The target is the VWFC domain of Chordin from Xenopus laevis.

Target sequence: EGCFFDGDRSWKAAGTRWHPFVPPFGLIKCAICTCKGSTGEVHCEKVTCPKLSCTNPIRANPSDCCKQCP

Starting minibinder sequence: QTLSFTQKPREAYGGGEGGRAYRRIILFLIFLLMLQFDSLEDFKEALKKRKEIFKKEDPKLVKETAKEVFSEAYKSKEEAEEYLEEFEKVIQ

This is the structural model for those sequences.
């Protein structure tokens, strides 16, 4: 049971979650993919960032998808 | 409404459609990367740095994928159209 992810041309175990790796860009941290082992389908969706209550949100690392409060 | 796509197993595709499906998945993921920018100006700058990548792809596929992603990514139709228009200007 597993999925073949075309993006990095690798097999993924059923139920795994990963950030897709796409050369030459590297990891796409705003996407999260899951393997539905029963069908062999890979489902990828945009990461939903939490709503923040602060006035000056920042990314802890420039490559992070979501901001956080300092 | 979460922006998403599903990759089918290869045996579910028809004969020649596997290559186009692969290119569409790659473009979708690249467009998700582009959505990280806080402003139209930052988006335009990032796009200029990457335009050769988009120009090497099938122009019809690029435009179709951009249209799909931007229409789902932005909260207003006006904003989506603005980003799509600027995208098309830069990659020409």
């Amino acid at each position: 049971e597993g999925c073949f992810f075309d993006g990095d041309r690798s097999w993924k175990a059923a139920g795994t979650r990963w950030h897709p790796f796409v050369p030459p860009f590297g990891l796409i941290k705003c996407a999260i993919c899951t393997c539905k082992g029963s069908t062999g389908e890979v489902h990828c969706e945009k990461v939903t960032c939490p709503k923040l209550s602060c006035t000056n949100p920042i990314r802890a690392n420039p490559s992070d998808c979501c901001k956080q409060c300092p | 409404q979460t922006l998403s796509f599903t990759q089918k197993p290869r045996e579910a595709y028809g004969g020649g459609e596997g290559g186009r499906a692969y290119r569409r998945i790659i473009l979708f993921l690249i467009f998700l990367l582009m959505l990280q920018f806080d402003s139209l100006e930052d988006f335009k700058e990032a796009l200029k740095k990457r335009k050769e990548i988009f120009k090497k792809e099938d122009p019809k596929l690029v435009k179709e994928t951009a249209k799909e992603v931007f229409s789902e990514a932005y909260k207003s139709k006006e904003e989506a159209e603005e980003y799509l228009e600027e995208f098309e200007k830069v990659i020409q």

Every structure and outcome described here is computed, not measured.

Round 1 changes the binder's Q to F at position 7 and G to D at position 18. Compared with the starting design, the first baseline, predicted affinity falls. In the binder's strand, Q7 hydrogen bonds to the backbone of target F4 and D6, which a phenylalanine side chain cannot do, while G18 has no steady contact. The variant cannot be placed reliably, so blaming those bonds is an inference.

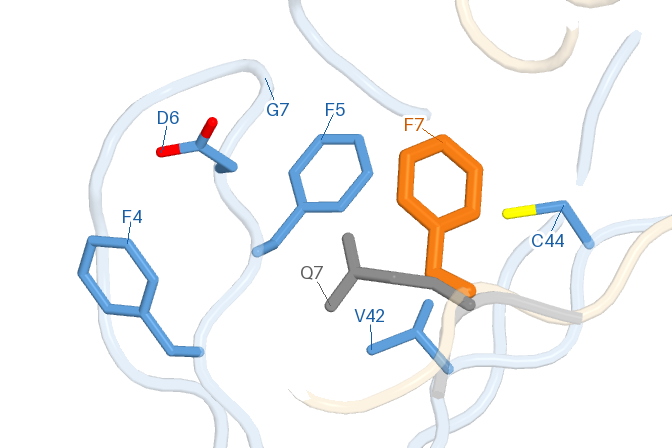
Q to F at position 7, with the old side chain gray, the new one orange, and target residues, including F4, D6 and V42, blue. Throughout, dashed lines are the polar contacts of just the one model drawn; the description keeps to bonds found in a majority of the models.

Round 2 substitutes S to Y at position 4 and Q to M at position 7. The modelled complex is about equally stable. M7 keeps the backbone pairing with target V42 but loses the bonds to F4 and D6. Binder Y4 reaches target H43 as well as E45, which may compensate.

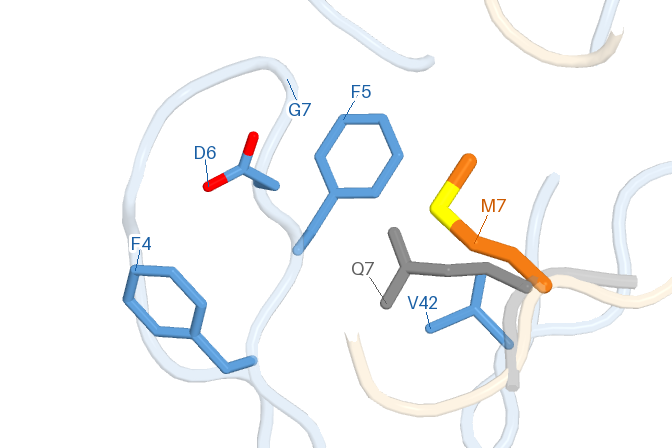
Q to M at position 7, beside target F4, F5, D6 and V42.

In round 3, the prediction for L to G at position 3 and Y to V at position 22 is a loss. In the baseline, L3 pairs with the backbone of target K46, and Y22 rests against target D6. Glycine may loosen that pairing, but there is no dependable model of the complex to show it.

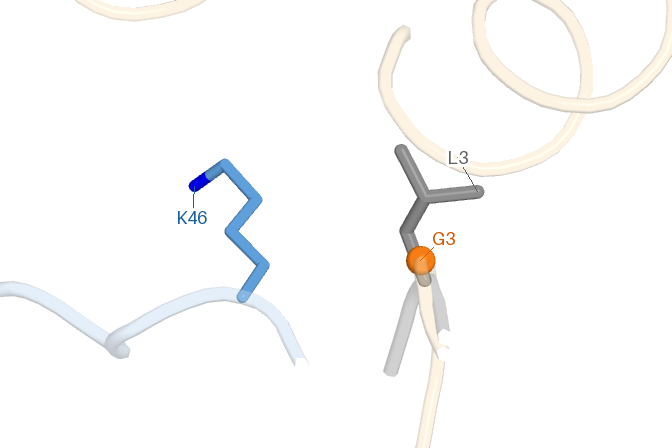
L to G at position 3, beside target K46.

In round 4, L to W at both positions 29 and 32, in the first helix, probably disfavors predicted binding. Both tryptophans reach target C44, but position 29 gives up target P20, and position 32 leaves A31 and K46. The rings may be too bulky to sit as the leucines do.

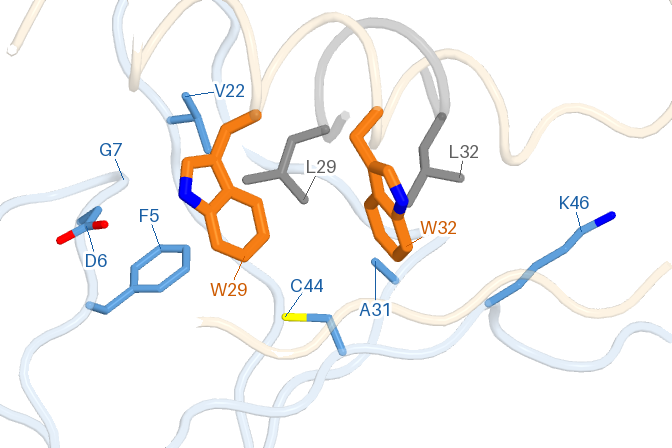
L to W at positions 29 and 32, near target F5, V22, A31, C44 and K46.

Round 5 enters T to Y at position 2 and I to L at position 30, and the computed verdict is an equivalent binder. Y2 loses threonine's contact with target E45, while L30 lies against target F25 as isoleucine does, consistent with a conservative exchange.

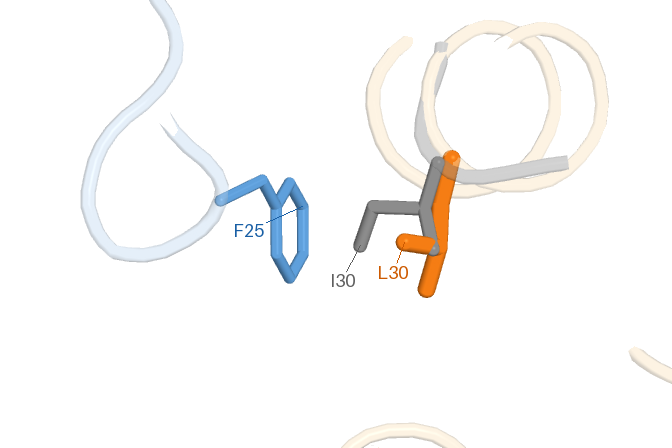
I to L at position 30, beside target F25.

Round 6 brings F to Y at position 5 and T to Y at position 6. Against the baseline, the binder loses predicted affinity. Baseline F5 pairs with target C44, and T6 hydrogen bonds to target H43. An added hydroxyl or ring could disturb this strand, though no trustworthy pose emerges to explain the loss.

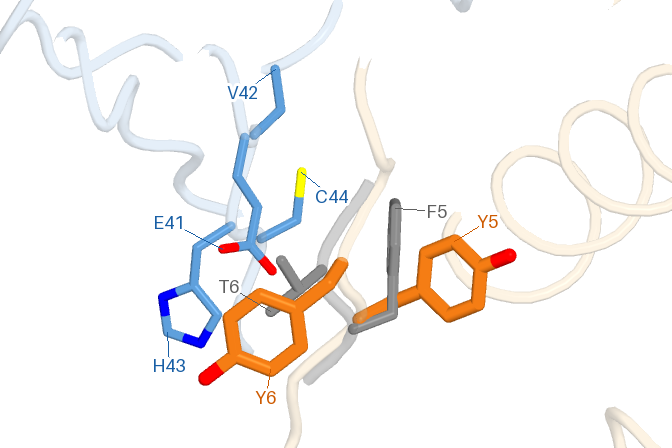
F to Y at position 5 and T to Y at position 6, along target E41 to C44.

In round 7, following Y to I at position 22 and L to S at position 33, the modelled complex is more stable. I22 still touches target D6, and S33 keeps target I28 while releasing F25. Binder Q7 gains a hydrogen bond to D6, and binder I53 reaches target P24. Smaller side chains may let the helix settle better, although neither can be credited alone. Both enter the baseline.

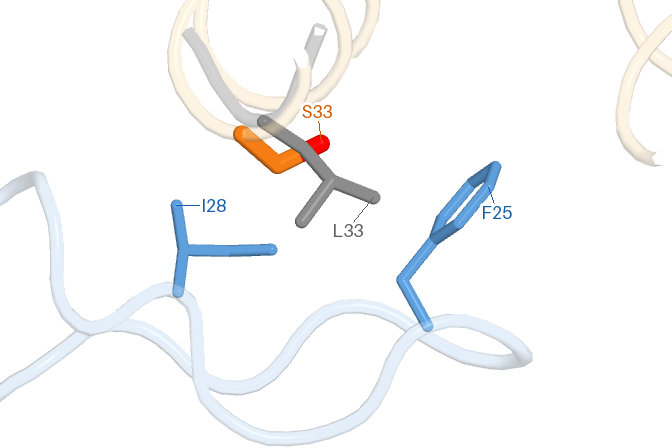
L to S at position 33, beside target F25 and I28.

For round 8, Q to M at position 7 with I back to Y at position 22, the predicted call is a loss. Methionine forfeits glutamine's hydrogen bonds to target F4 and D6. Y22 still contacts D6 but undoes half of the previous change, so either substitution could be responsible.

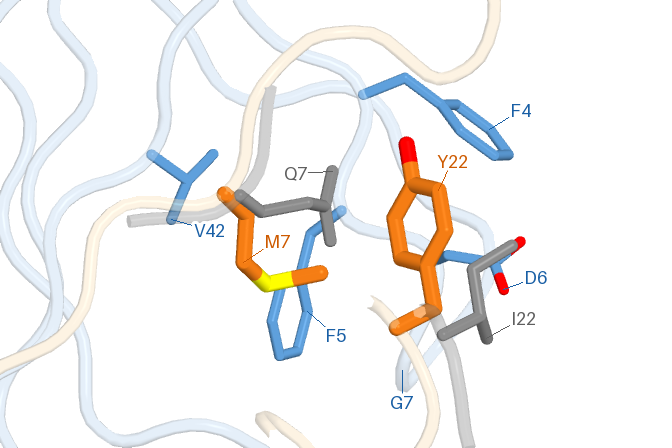
Q to M at position 7 and I to Y at position 22, near target F4, F5, D6 and V42.

In round 9, T to N at position 2 with I to F at position 26 slightly favors predicted binding. N2 trades contact with target E45 for a hydrogen bond to the K46 backbone, plausibly securing the loop before the strand. Position 26 only grazes target V22 either way. Both substitutions are carried forward.

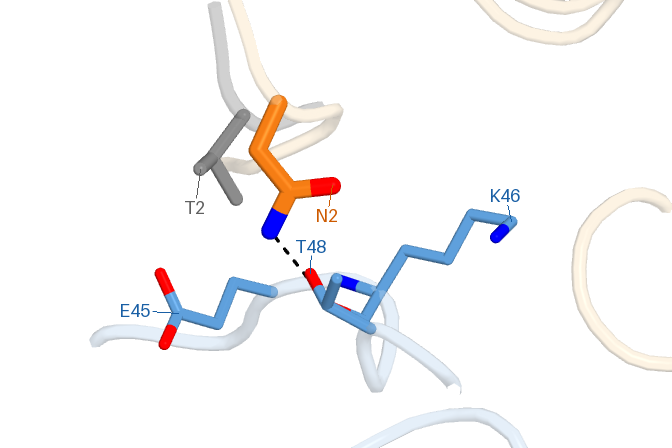
T to N at position 2, near target E45, K46 and T48.

Round 10 pairs Q to M at position 7 with L to I at position 35, and the computed verdict is an impaired binder. I35 keeps target K46 and adds C30, but M7 again lacks the bonds to the target's F4 and D6 backbone, which may outweigh the extra packing.

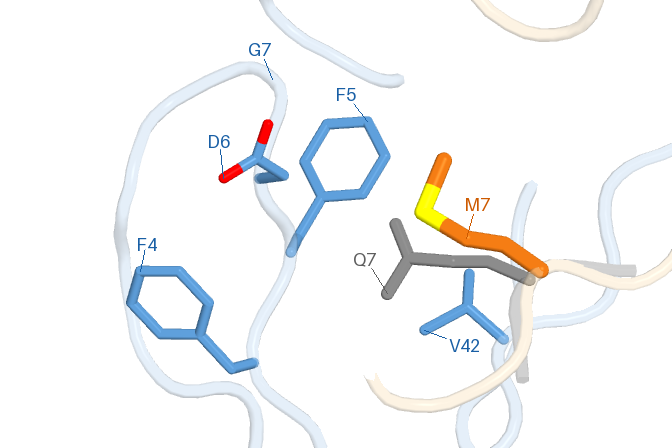
Q to M at position 7, with target F4 to G7 and V42.

Round 11 carries L to N at position 3 and R to T at position 50. Predicted affinity is about level with the baseline. Although the binder shifts, T50 stays against target F25 and N3 keeps the pairing with target K46, a bond made by the main chain.

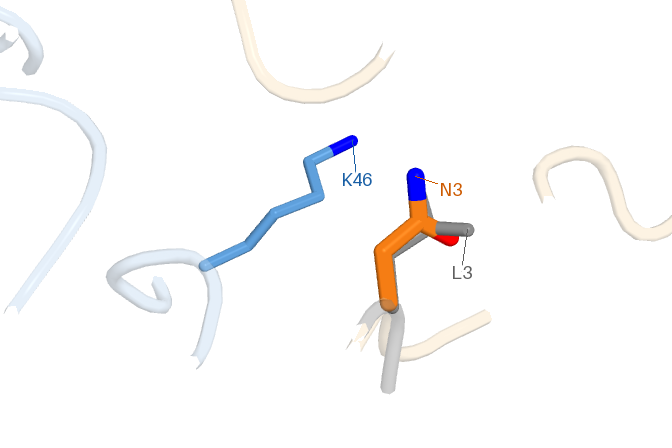
L to N at position 3, beside target K46.

After round 12's T to S at position 6 and R to L at position 50, the modelled complex is about as stable as before. Serine preserves the hydroxyl and hydrogen bonds to target E41 and H43. L50 covers target P24 as well as F25, but the binder shifts and sheds other contacts, including one with target P20.

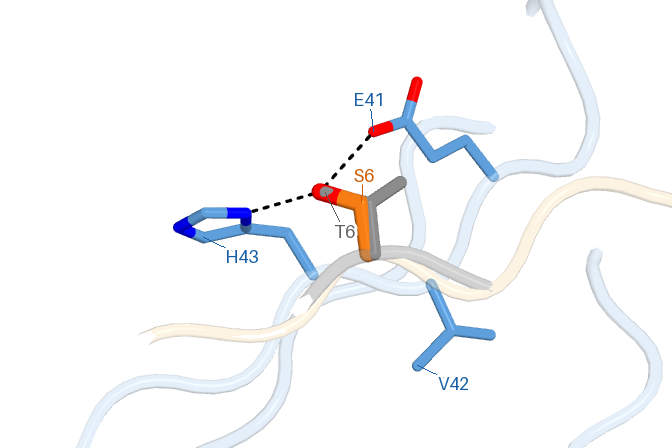
T to S at position 6, beside target E41, V42 and H43.

In round 13, the prediction for L to I at position 35 with R to L at position 50 is a gain. The binder repositions: residue 35 leaves target K46 for F25 and I28, and L50 meets P24 and F25. Binder K8 and R23 form salt bridges with target E41 and D6, respectively. Neither substitution brought a gain with its earlier partner, so they may cooperate in a hydrophobic cluster around F25. This becomes the baseline.

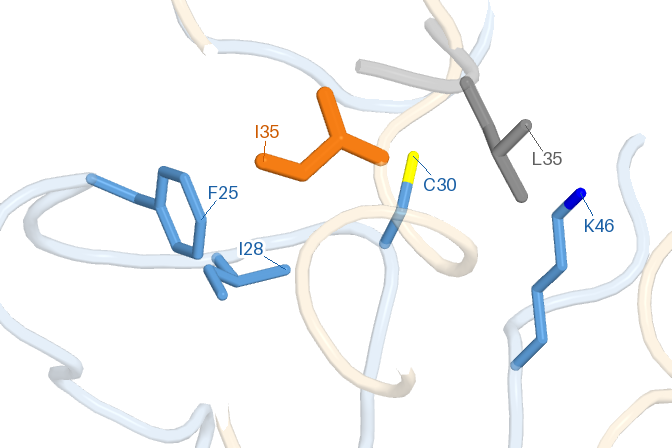
L to I at position 35, with target F25, I28, C30 and K46.

In round 14, Q to M at position 7 with E to V at position 86 has a neutral influence on predicted binding. Position 86 makes no steady target contact. M7 loses the side-chain hydrogen bonds but keeps the pairing with target V42. New contacts, from binder N2 to target K46 and T48 and from binder F5 to target H43, may offset this.

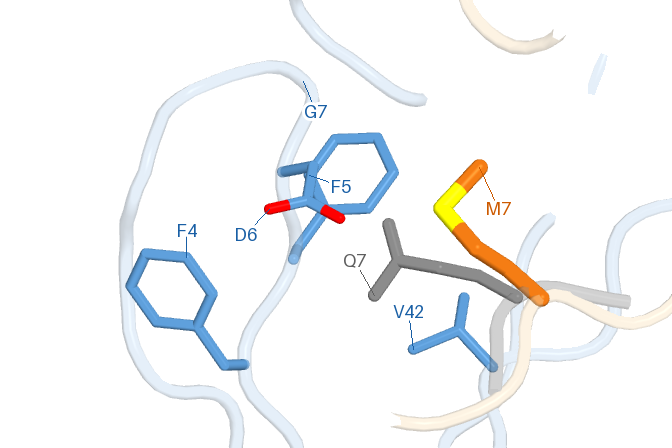
Q to M at position 7, near target F4, D6 and V42.

Round 15 enters T to F at position 6 and P to N at position 9, and the computed verdict is a weaker binder. F6 touches target H43 without the hydrogen bond, while N9 gains one to the target's T39 backbone. Binder N2 and L3 lose their bonds to target K46, suggesting that the disturbance travels along the strand.

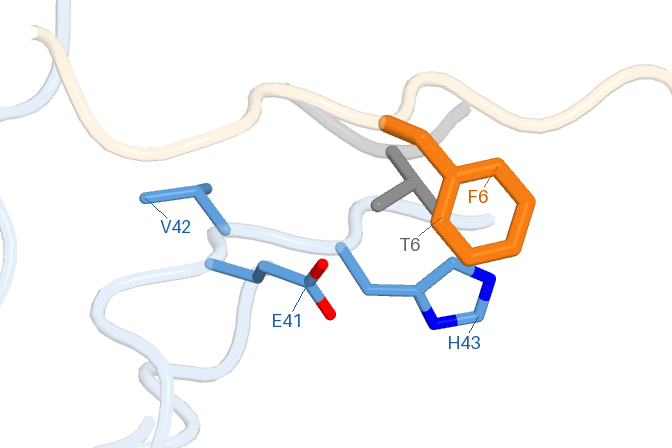
T to F at position 6, beside target E41, V42 and H43.

With N to T at position 2 and Q to K at position 36, round 16 shows essentially no change in predicted affinity. T2 retains the hydrogen bond to target T48. K36 adds contacts, including a bond to the target's V47 backbone, but sits near the like charge of target K46. That repulsion, and lost salt bridges from binder K8 and R10, may cancel the additions.

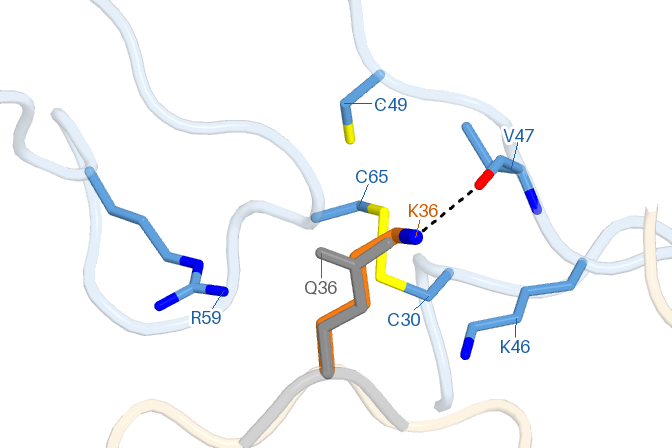
Q to K at position 36, among target C30, K46, V47, C49, R59 and C65.

Following F to W at position 5 and P to H at position 9 in round 17, the modelled complex is similarly stable. W5 keeps both pairing and packing with target C44 and adds a backbone bond to H43, so a larger ring appears to fit. H9 leaves target G40 and merely brushes T39, and the binder's K8 and R10 salt bridges disappear.

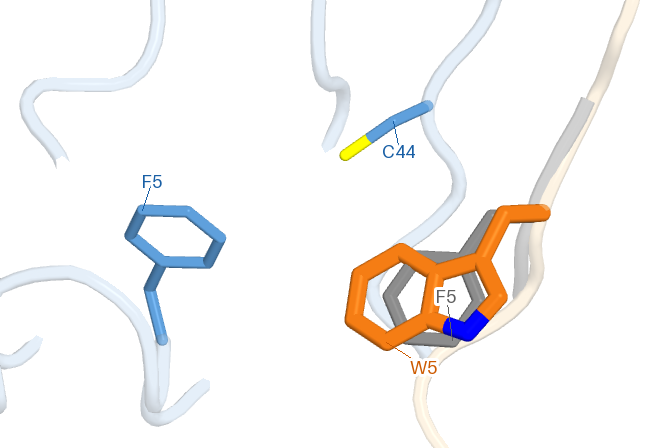
F to W at position 5, beside target F5 and C44.

For round 18, D to Q at position 38 with K to F at position 49, the predicted call is a loss. Neutral Q38 gives up salt bridges with target R59 and K67 and contacts P62 instead, while position 49 stays against target P24. The missing charge is the likelier cause, though it is not tested alone.

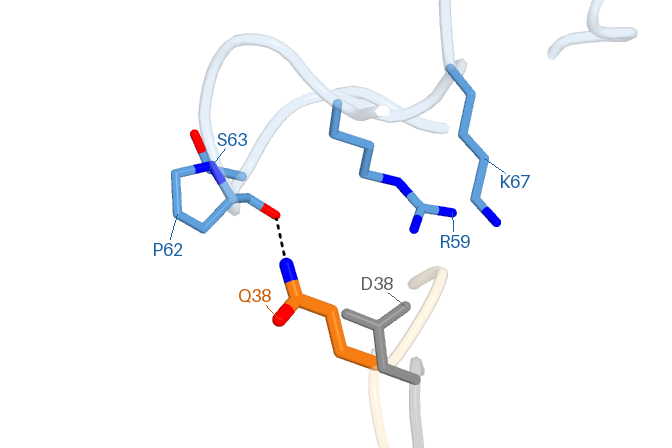
D to Q at position 38, near target R59, P62 and K67.

The best design is the round 13 baseline, which carries N2, I22, F26, S33, I35 and L50. It is predicted to bind far better than the start, with moderate confidence in its interface.

Final sequence: QNLSFTQKPREAYGGGEGGRAIRRIFLFLIFLSMIQFDSLEDFKEALKKLKEIFKKEDPKLVKETAKEVFSEAYKSKEEAEEYLEEFEKVIQ

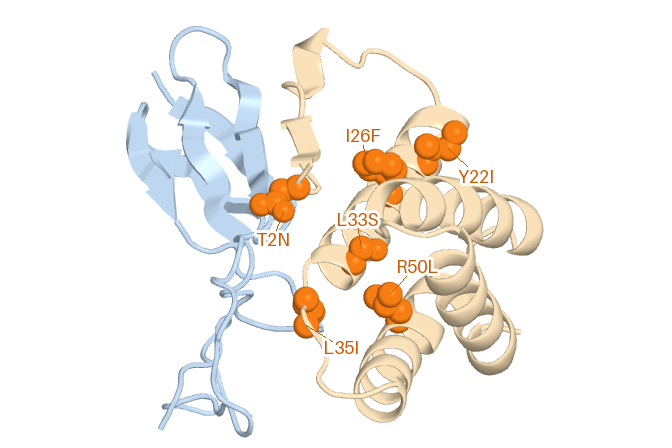
The final complex, with the target pale blue, the binder pale orange and side chains that differ from the start as orange spheres.

The predictions favor a binder that pairs a strand with this target, joining the backbones of positions 3, 5 and 7 to target K46, C44 and V42. Position 5 accepts F or W, and position 6 suits a small hydroxyl, T or S, facing target H43. Glutamine is the safest choice at 7, where it bonds to the backbone of target F4 and D6; variants with methionine at best break even. At position 2, N or T can hydrogen bond to target T48.

The models also favor hydrophobic cover for target P24, F25 and I28, with aliphatic side chains at binder positions 35 and 50 together. In the final pose, binder F31 nestles among target F5, P20, V22, I28, C33 and C44, and binder M34 lies against A31 and C44 to K46, although neither position is varied. Complementary charges surround this patch: binder D38 faces target R59 and K67, K8 faces target E41, and R10 and R23 face target D6.

The predictions argue against aromatic residues at 6 or 7, glycine at 3, removing the acid at 38 and, less certainly, paired tryptophans at 29 and 32. Each warning comes from a double substitution, so the blame on any single position remains an inference.